Substitutions in a minibinder against a Lactobacillaceae RNase H domain

Target, an RNase H type-1 domain-containing protein from Lactobacillaceae: MYTLYTDAATQPQTGLSAGGILIIHDHQQTQVKTTLQATTNHQAEFETARIGFERLLAVVTDPAQATVLFYTDSQLVSDSLAKHYAKHYQSLVDALLQAQAPFQLVLTQWVPEKQNQGAHTLANQALHSAEGFK

Starting design, an 80-residue minibinder: MLTAEELLKILEEKLKKAFKELDKEGESAQEFKARAIEIALEIYESNISVFNSKDEKEMFLMIEKFSERYKKRLEELAAQ

Structure prediction before any mutation:
Amino acid sequence: MYTLYTDAATQPQTGLSAGGILIIHDHQQTQVKTTLQATTNHQAEFETARIGFERLLAVVTDPAQATVLFYTDSQLVSDSLAKHYAKHYQSLVDALLQAQAPFQLVLTQWVPEKQNQGAHTLANQALHSAEGFK
Amino acid sequence: MLTAEELLKILEEKLKKAFKELDKEGESAQEFKARAIEIALEIYESNISVFNSKDEKEMFLMIEKFSERYKKRLEELAAQ
Repeated sequence: MYTLYTDAATQPQTGLSAGGILIIHDHQQTQVKTTLQATTNHQAEFETARIGFERLLAVVTDPAQATVLFYTDSQLVSDSLAKHYAKHYQSLVDALLQAQAPFQLVLTQWVPEKQNQGAHTLANQALHSAEGFK
Repeated sequence: MLTAEELLKILEEKLKKAFKELDKEGESAQEFKARAIEIALEIYESNISVFNSKDEKEMFLMIEKFSERYKKRLEELAAQ
């Protein structure tokens, strides 16, 4: 079983966004920090989640046999995945669902931000690094 | 040492108990799902070497099954 946490951080004045991704398997952690093309918070949450599943796919030996427990503090991402629908973000939802498709089963769980601190810290670190090294 | 089948039966009984202990505290379907996941992970993480990918899938499907039942029960109560 794989556990995936994703979170995003966006500087509202510049639209600069970054993502934090935490992959847990067999008591081992893979930490990923990435810059994003998204310029709004909601877009950044979808993009980070998609990149999270793409990075997970790169490290999984047999994705067709892999179960993934996916945690997000984005209610929009969680609801959109449950419904396969998001009125204003449908292309982002479709891309995220496509990134999930190789896996045997994905269980998505919403959590409050304080239960997503690992990914949150990685996202903020990535954002600060991007701001400092433009 | 318990088999994965025996552990999945224990999980089902724990989820049935958690479902029947539903009260009027206002626990949301999302909060119940979080509790169901916590119960399942406690069993899984203590017995990780016993579970294969099929058992993990069955565990996830069981969590979803009880979570949907809880959501449906909340909707029925609200309709009264």

The site centred on the target strands carrying Thr67, Leu69 and Leu105 to Trp110, bordered by Met1, Gln65 and Gln104 in loops. The binder met it with helix 2 (Gln30 to Tyr44 at the interface) and helix 3 (Ser53 to Glu64). All structures here were computed, and every statement about binding rests on a prediction, not a measurement. Each design was built on, and compared with, the best design so far, initially the starting sequence.

L41V+Y44H was predicted to bind more weakly. Binder Leu41 and Tyr44 had both rested against target Met1. Histidine kept that contact, but the shorter valine only grazed target Leu69, so reduced cover of Met1 may have mattered.

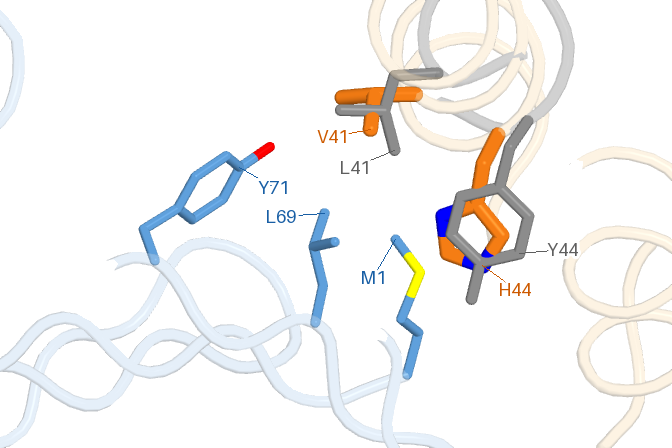
L41V+Y44H near target Met1, Leu69 and Tyr71, with old side chains gray, new ones orange and target residues blue. These views use one predicted model apiece and draw its polar contacts as dashes; the text follows the consensus of the predictions, so the two can differ.

K33E+L61F was a far poorer predicted binder. Binder Lys33 had lain along target Leu107 and Gln109 and hydrogen-bonded to the Thr108 backbone, while binder Leu61 touched target Leu105. Glutamate cannot donate a hydrogen bond as lysine does, but the variant could not be placed reliably, leaving the cause uncertain.

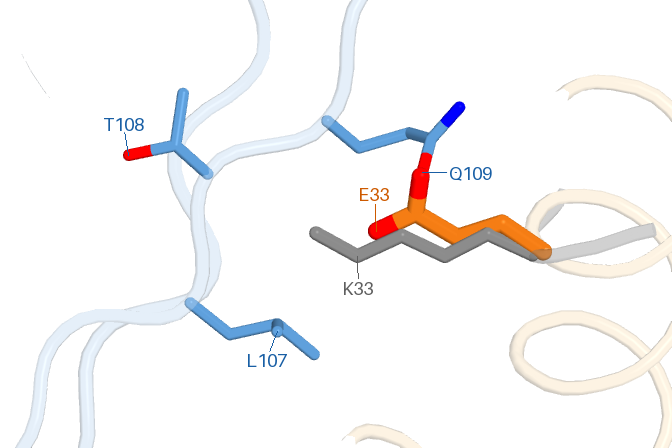
K33E laid onto the earlier pose, beside target Leu107, Thr108 and Gln109.

For K57R+L61Y the predicted effect was negative. Arginine kept the lysine's contact with target Gln104 and added a hydrogen bond to Gln65. Tyrosine lost the leucine's hold on target Leu105, a nonpolar contact that perhaps counted for more than the new bond.

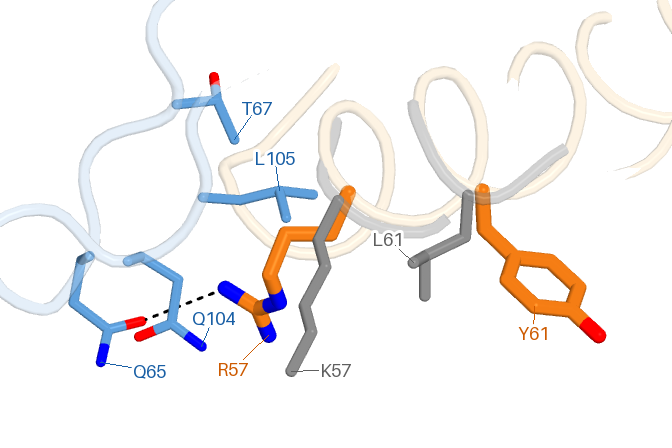
K57R+L61Y with target Gln65, Thr67, Gln104 and Leu105.

K33Q+I48Q was predicted to bind more tightly and became the best design so far. Binder Gln33 kept the hydrogen bond to the target's Thr108 backbone and traded the lysine's nonpolar contacts for another, to Gln109. An amide can both donate and accept, which probably suited this polar stretch. Binder Gln48 brushed target Asp26, where isoleucine had made no lasting contact; either change could have helped.

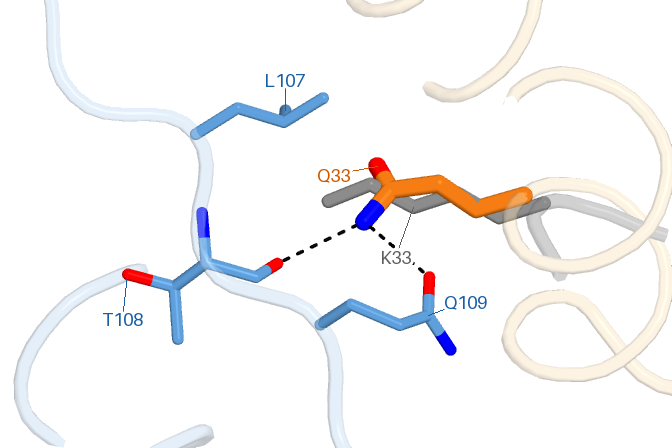
K33Q with target Leu107, Thr108 and Gln109.

F60A+E64Q was a better predicted binder still, and was carried forward. Binder Phe60 had spread over target Met1, Thr67, Val68, Leu69, Leu105 and Leu107, whereas alanine only skimmed Thr67 and Leu105. Position 64 touched target Leu107 before and after losing its charge. Lost contacts do not explain a gain, though removing the ring may have let the helices settle differently. In this design binder Leu41 lay against target Leu69 instead of Met1, and binder Gln48 hydrogen-bonded to target Asp26.

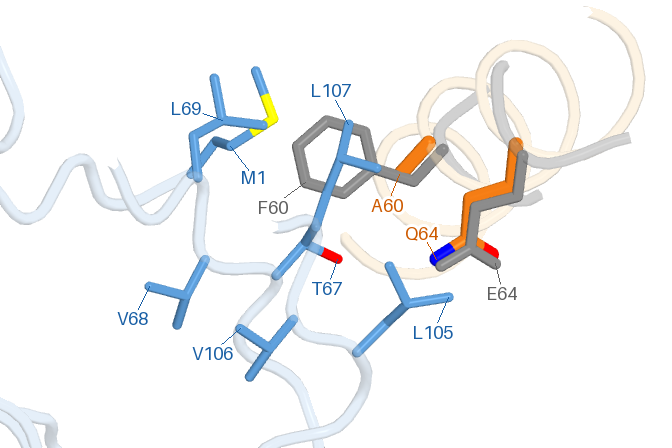
F60A+E64Q with target Met1, Thr67, Leu69, Leu105 and Leu107.

Q48Y+K57T was predicted to bind much more weakly, in a different pose. The hydrogen bond from binder Gln48 to target Asp26 disappeared, as did the contact of binder Lys57 with target Gln104. Neither replacement found a lasting partner, so two outer supports went together.

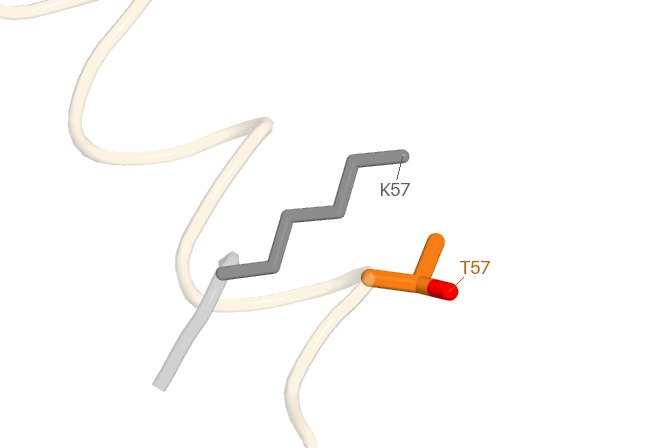
K57T with the old binder laid onto the new pose and no target residue close enough to draw.

The predicted effect of I37A+L41M was strongly negative, and the model gave no dependable arrangement. Binder Ile37 had covered target Leu107 and Gln109, next to binder Leu41 on target Leu69. Alanine plausibly left a hole in this nonpolar centre.

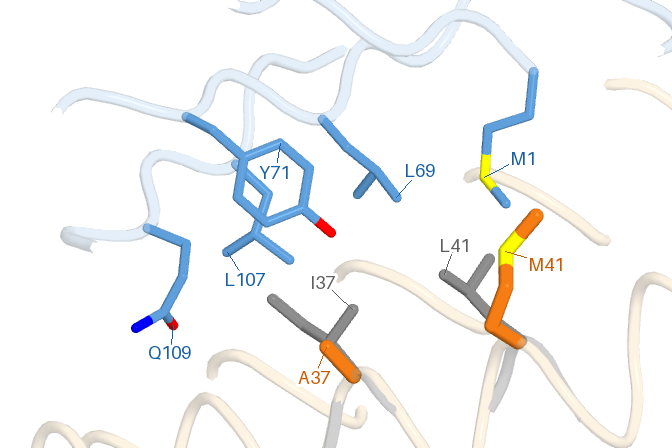
I37A+L41M laid onto the earlier pose, near target Leu69, Tyr71, Leu107 and Gln109.

Y44L+S53P was a much poorer predicted binder. Leucine kept the tyrosine's contact with target Met1 and also reached Thr67. Proline, which has neither a hydroxyl nor a backbone NH, lost the serine's hydrogen bonds to target Gln65 and Gln104. The binder shifted, and its residues 30, 33 and 34 lost their hydrogen bonds to target Gln109.

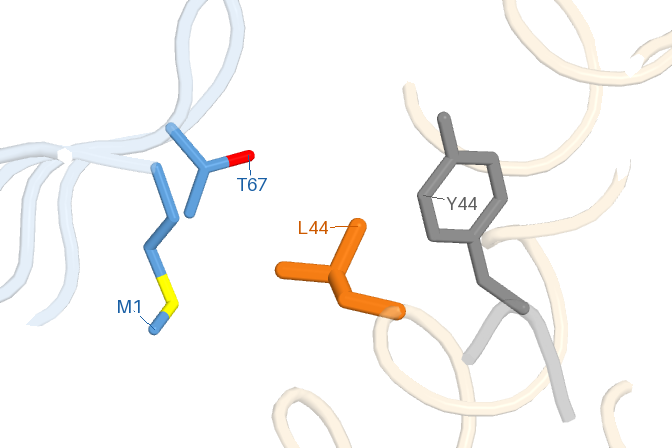
Y44L near target Met1 and Thr67, with the old binder laid onto the new pose.

Y44F+M59G was predicted to bind far more weakly and adopted another pose. Phenylalanine, lacking the tyrosine hydroxyl, only just reached target Met1, and glycine gave up the methionine's light touch on the same residue. Glycine may also have loosened helix 3.

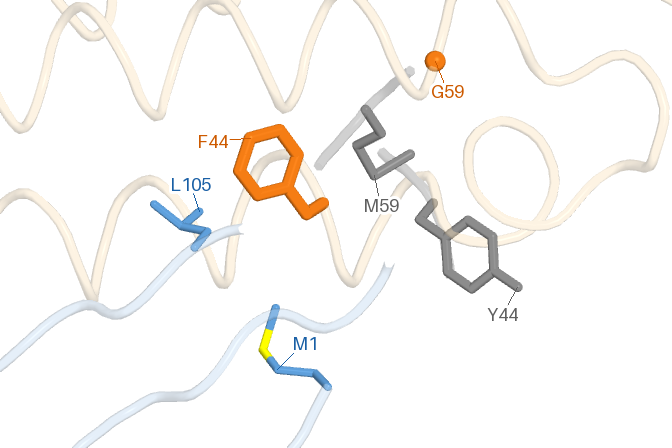
Y44F+M59G near target Met1 and Leu105, with the old binder laid onto the new pose.

With E56V+I63W the predicted effect was strongly negative, and the binder's position became uncertain. Binder Glu56 had lain against target Met1 and hydrogen-bonded to its backbone, which a valine side chain cannot do. Tryptophan may also have been too bulky where binder Ile63 had met target Leu107.

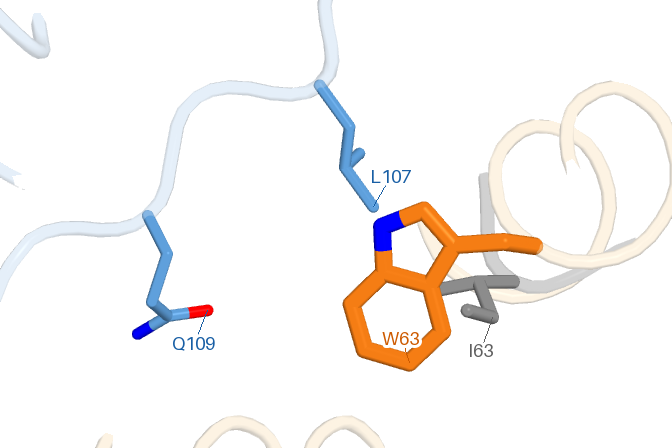
I63W laid onto the earlier pose, beside target Leu107 and Gln109.

E56S+A60I was a far poorer predicted binder, with a changed pose. The short serine lost the glutamate's hold on target Met1 and merely grazed Gln104 and Leu105. Isoleucine met target Leu105 more fully than alanine had, apparently without compensating.

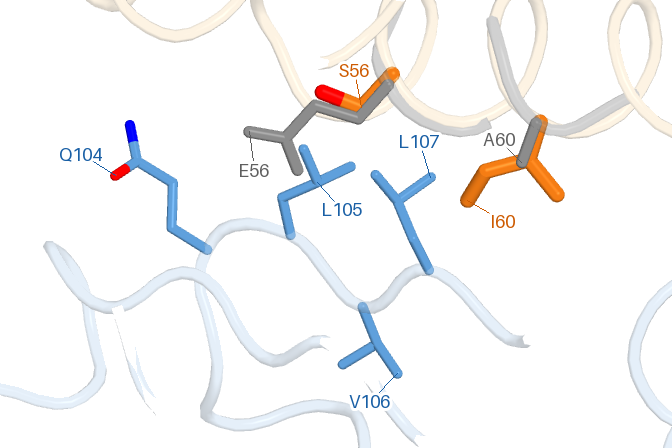
E56S+A60I near target Gln104, Leu105 and Leu107, with the old binder laid onto the new pose.

Q30K+Q48M was predicted to bind much more weakly and also sat differently. Binder Gln30 had hydrogen-bonded to target Gln75, made a backbone hydrogen bond with Gln109 and leaned on Trp110; lysine retained only a faint touch on Gln75. Methionine lost the bond to target Asp26, so polar anchors vanished at both ends of helix 2.

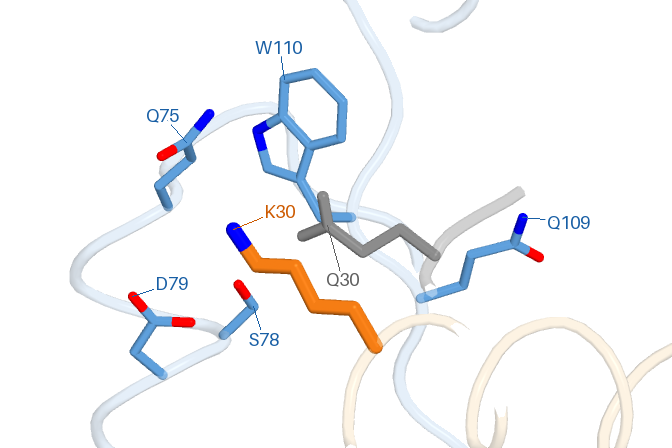
Q30K near target Gln75, Gln109 and Trp110.

A34M+Y44Q had a large negative predicted effect. Glutamine still touched target Met1, but the alanine's backbone hydrogen bond with target Gln109 gave way to a glancing methionine contact. The binder shifted, and its Gln30 and Gln33 also lost their bonds to Gln109. The larger residue at 34 may have prevented a close approach.

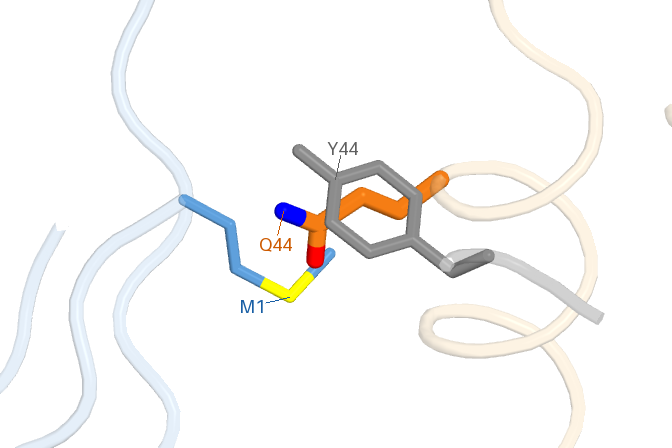
Y44Q beside target Met1.

Q30N+L77K was predicted to bind more tightly and became the best design so far. Binder Asn30 gave up target Gln75 but kept the backbone bond with Gln109 and the contact with Trp110, adding hydrogen bonds to Gln109 and the Trp110 backbone. The shorter amide seemed to fit this strand well. Binder residue 77 had no lasting target contact in either form, though an indirect contribution remained possible.

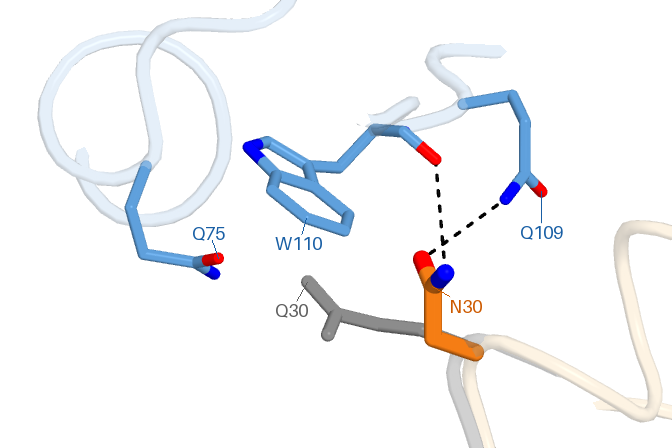
Q30N with target Gln75, Gln109 and Trp110.

E56S+K57L was a poorer predicted binder. Serine again lost the hydrogen bond to the target's Met1 backbone. Leucine kept the lysine's contact with target Gln104 and added Leu105, but binder Ile37 came off target Leu107 and binder Ser53 lost its backbone bond with target Gln104.

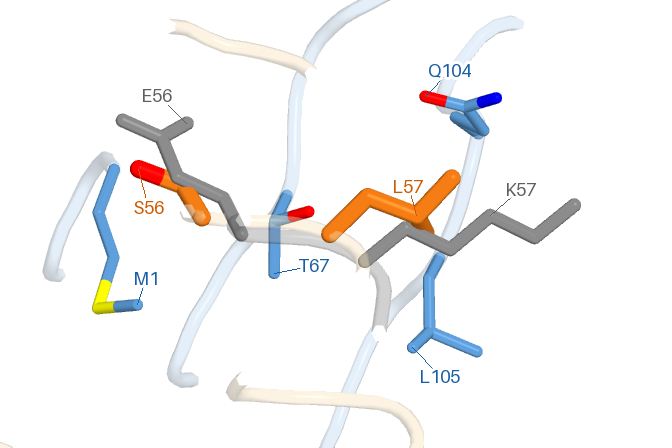
E56S+K57L with target Met1, Thr67, Gln104 and Leu105.

L41M+I63V left predicted binding about unchanged and was not kept. Methionine reached target Met1 as well as Leu69, and valine preserved the isoleucine's contact with target Leu107. This tolerance suggested that I37A had been the damaging half of I37A+L41M.

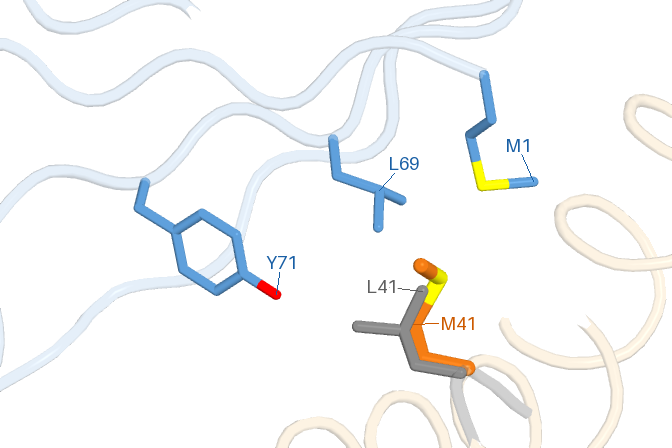
L41M with target Met1, Leu69 and Tyr71.

The predicted effect of Q48R+A60V was roughly neutral, so it was also set aside. Arginine replaced the hydrogen bond to target Asp26 with a salt bridge and touched His27. Valine sat against target Thr67, Leu105 and Leu107 more fully than alanine. Binder Tyr44, however, lost a hydrogen bond to the target's Met1 backbone, possibly offsetting these gains.

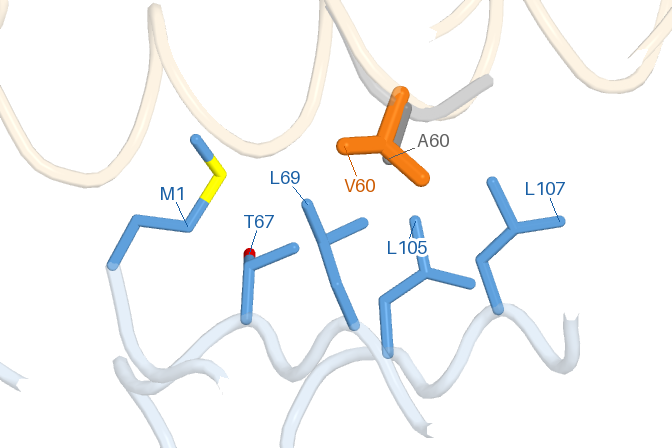
A60V with target Met1, Thr67, Leu69, Leu105 and Leu107.

L41M+S53A was predicted to bind about as well as the best design so far and did not replace it. Methionine again spanned target Met1 and Leu69. Alanine lost the serine's hydrogen bond to target Gln65 but kept touching it and retained the backbone bond with Gln104, suggesting that the hydroxyl was dispensable.

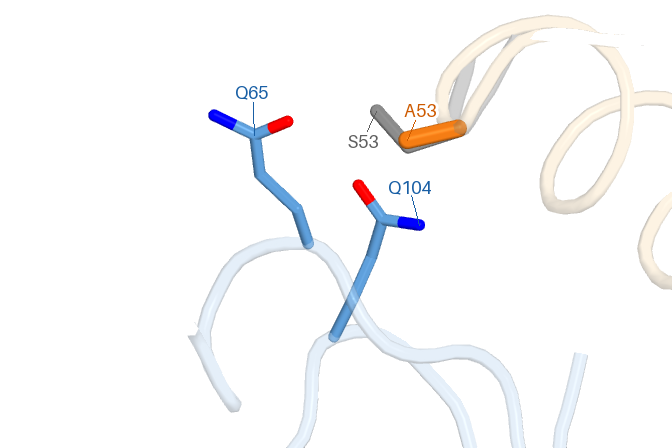
S53A with target Gln65 and Gln104.

The best design overall carried Q30N+K33Q+I48Q+F60A+E64Q+L77K. It was a far better predicted binder than the start, with a confidently modelled interface.

Its sequence: MLTAEELLKILEEKLKKAFKELDKEGESANEFQARAIEIALEIYESNQSVFNSKDEKEMALMIQKFSERYKKRLEEKAAQ

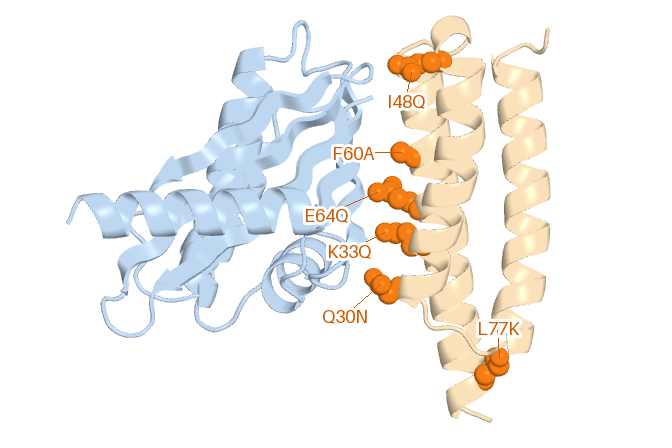
The final complex, with the target pale blue, the binder pale orange and side chains that differ from the start as orange spheres.

Because substitutions came in pairs, preferences at single positions remained inferences. The predictions favored a binder that hydrogen-bonded to the target's Thr108 to Trp110 strand through neutral amides, Asn30 and Gln33, with a small Ala34 alongside. Over target Leu69, Leu105 and Leu107 they favored aliphatic binder residues: Ile37, leucine or methionine at 41, Leu61, and isoleucine or valine at 63. Alanine or valine served at binder position 60, with glutamine at 64.

At the rim, the predictions favored binder Tyr44 and Glu56 holding target Met1, glutamine or arginine at 48 facing target Asp26, and serine or alanine at 53 with Lys57 near target Gln104. They disfavored designs with charge at binder position 30, an acid at 33, bulk at 34, alanine at 37, proline at 53, glycine at 59, aromatics at 48, 61 or 63, or any tested replacement of Tyr44 or Glu56.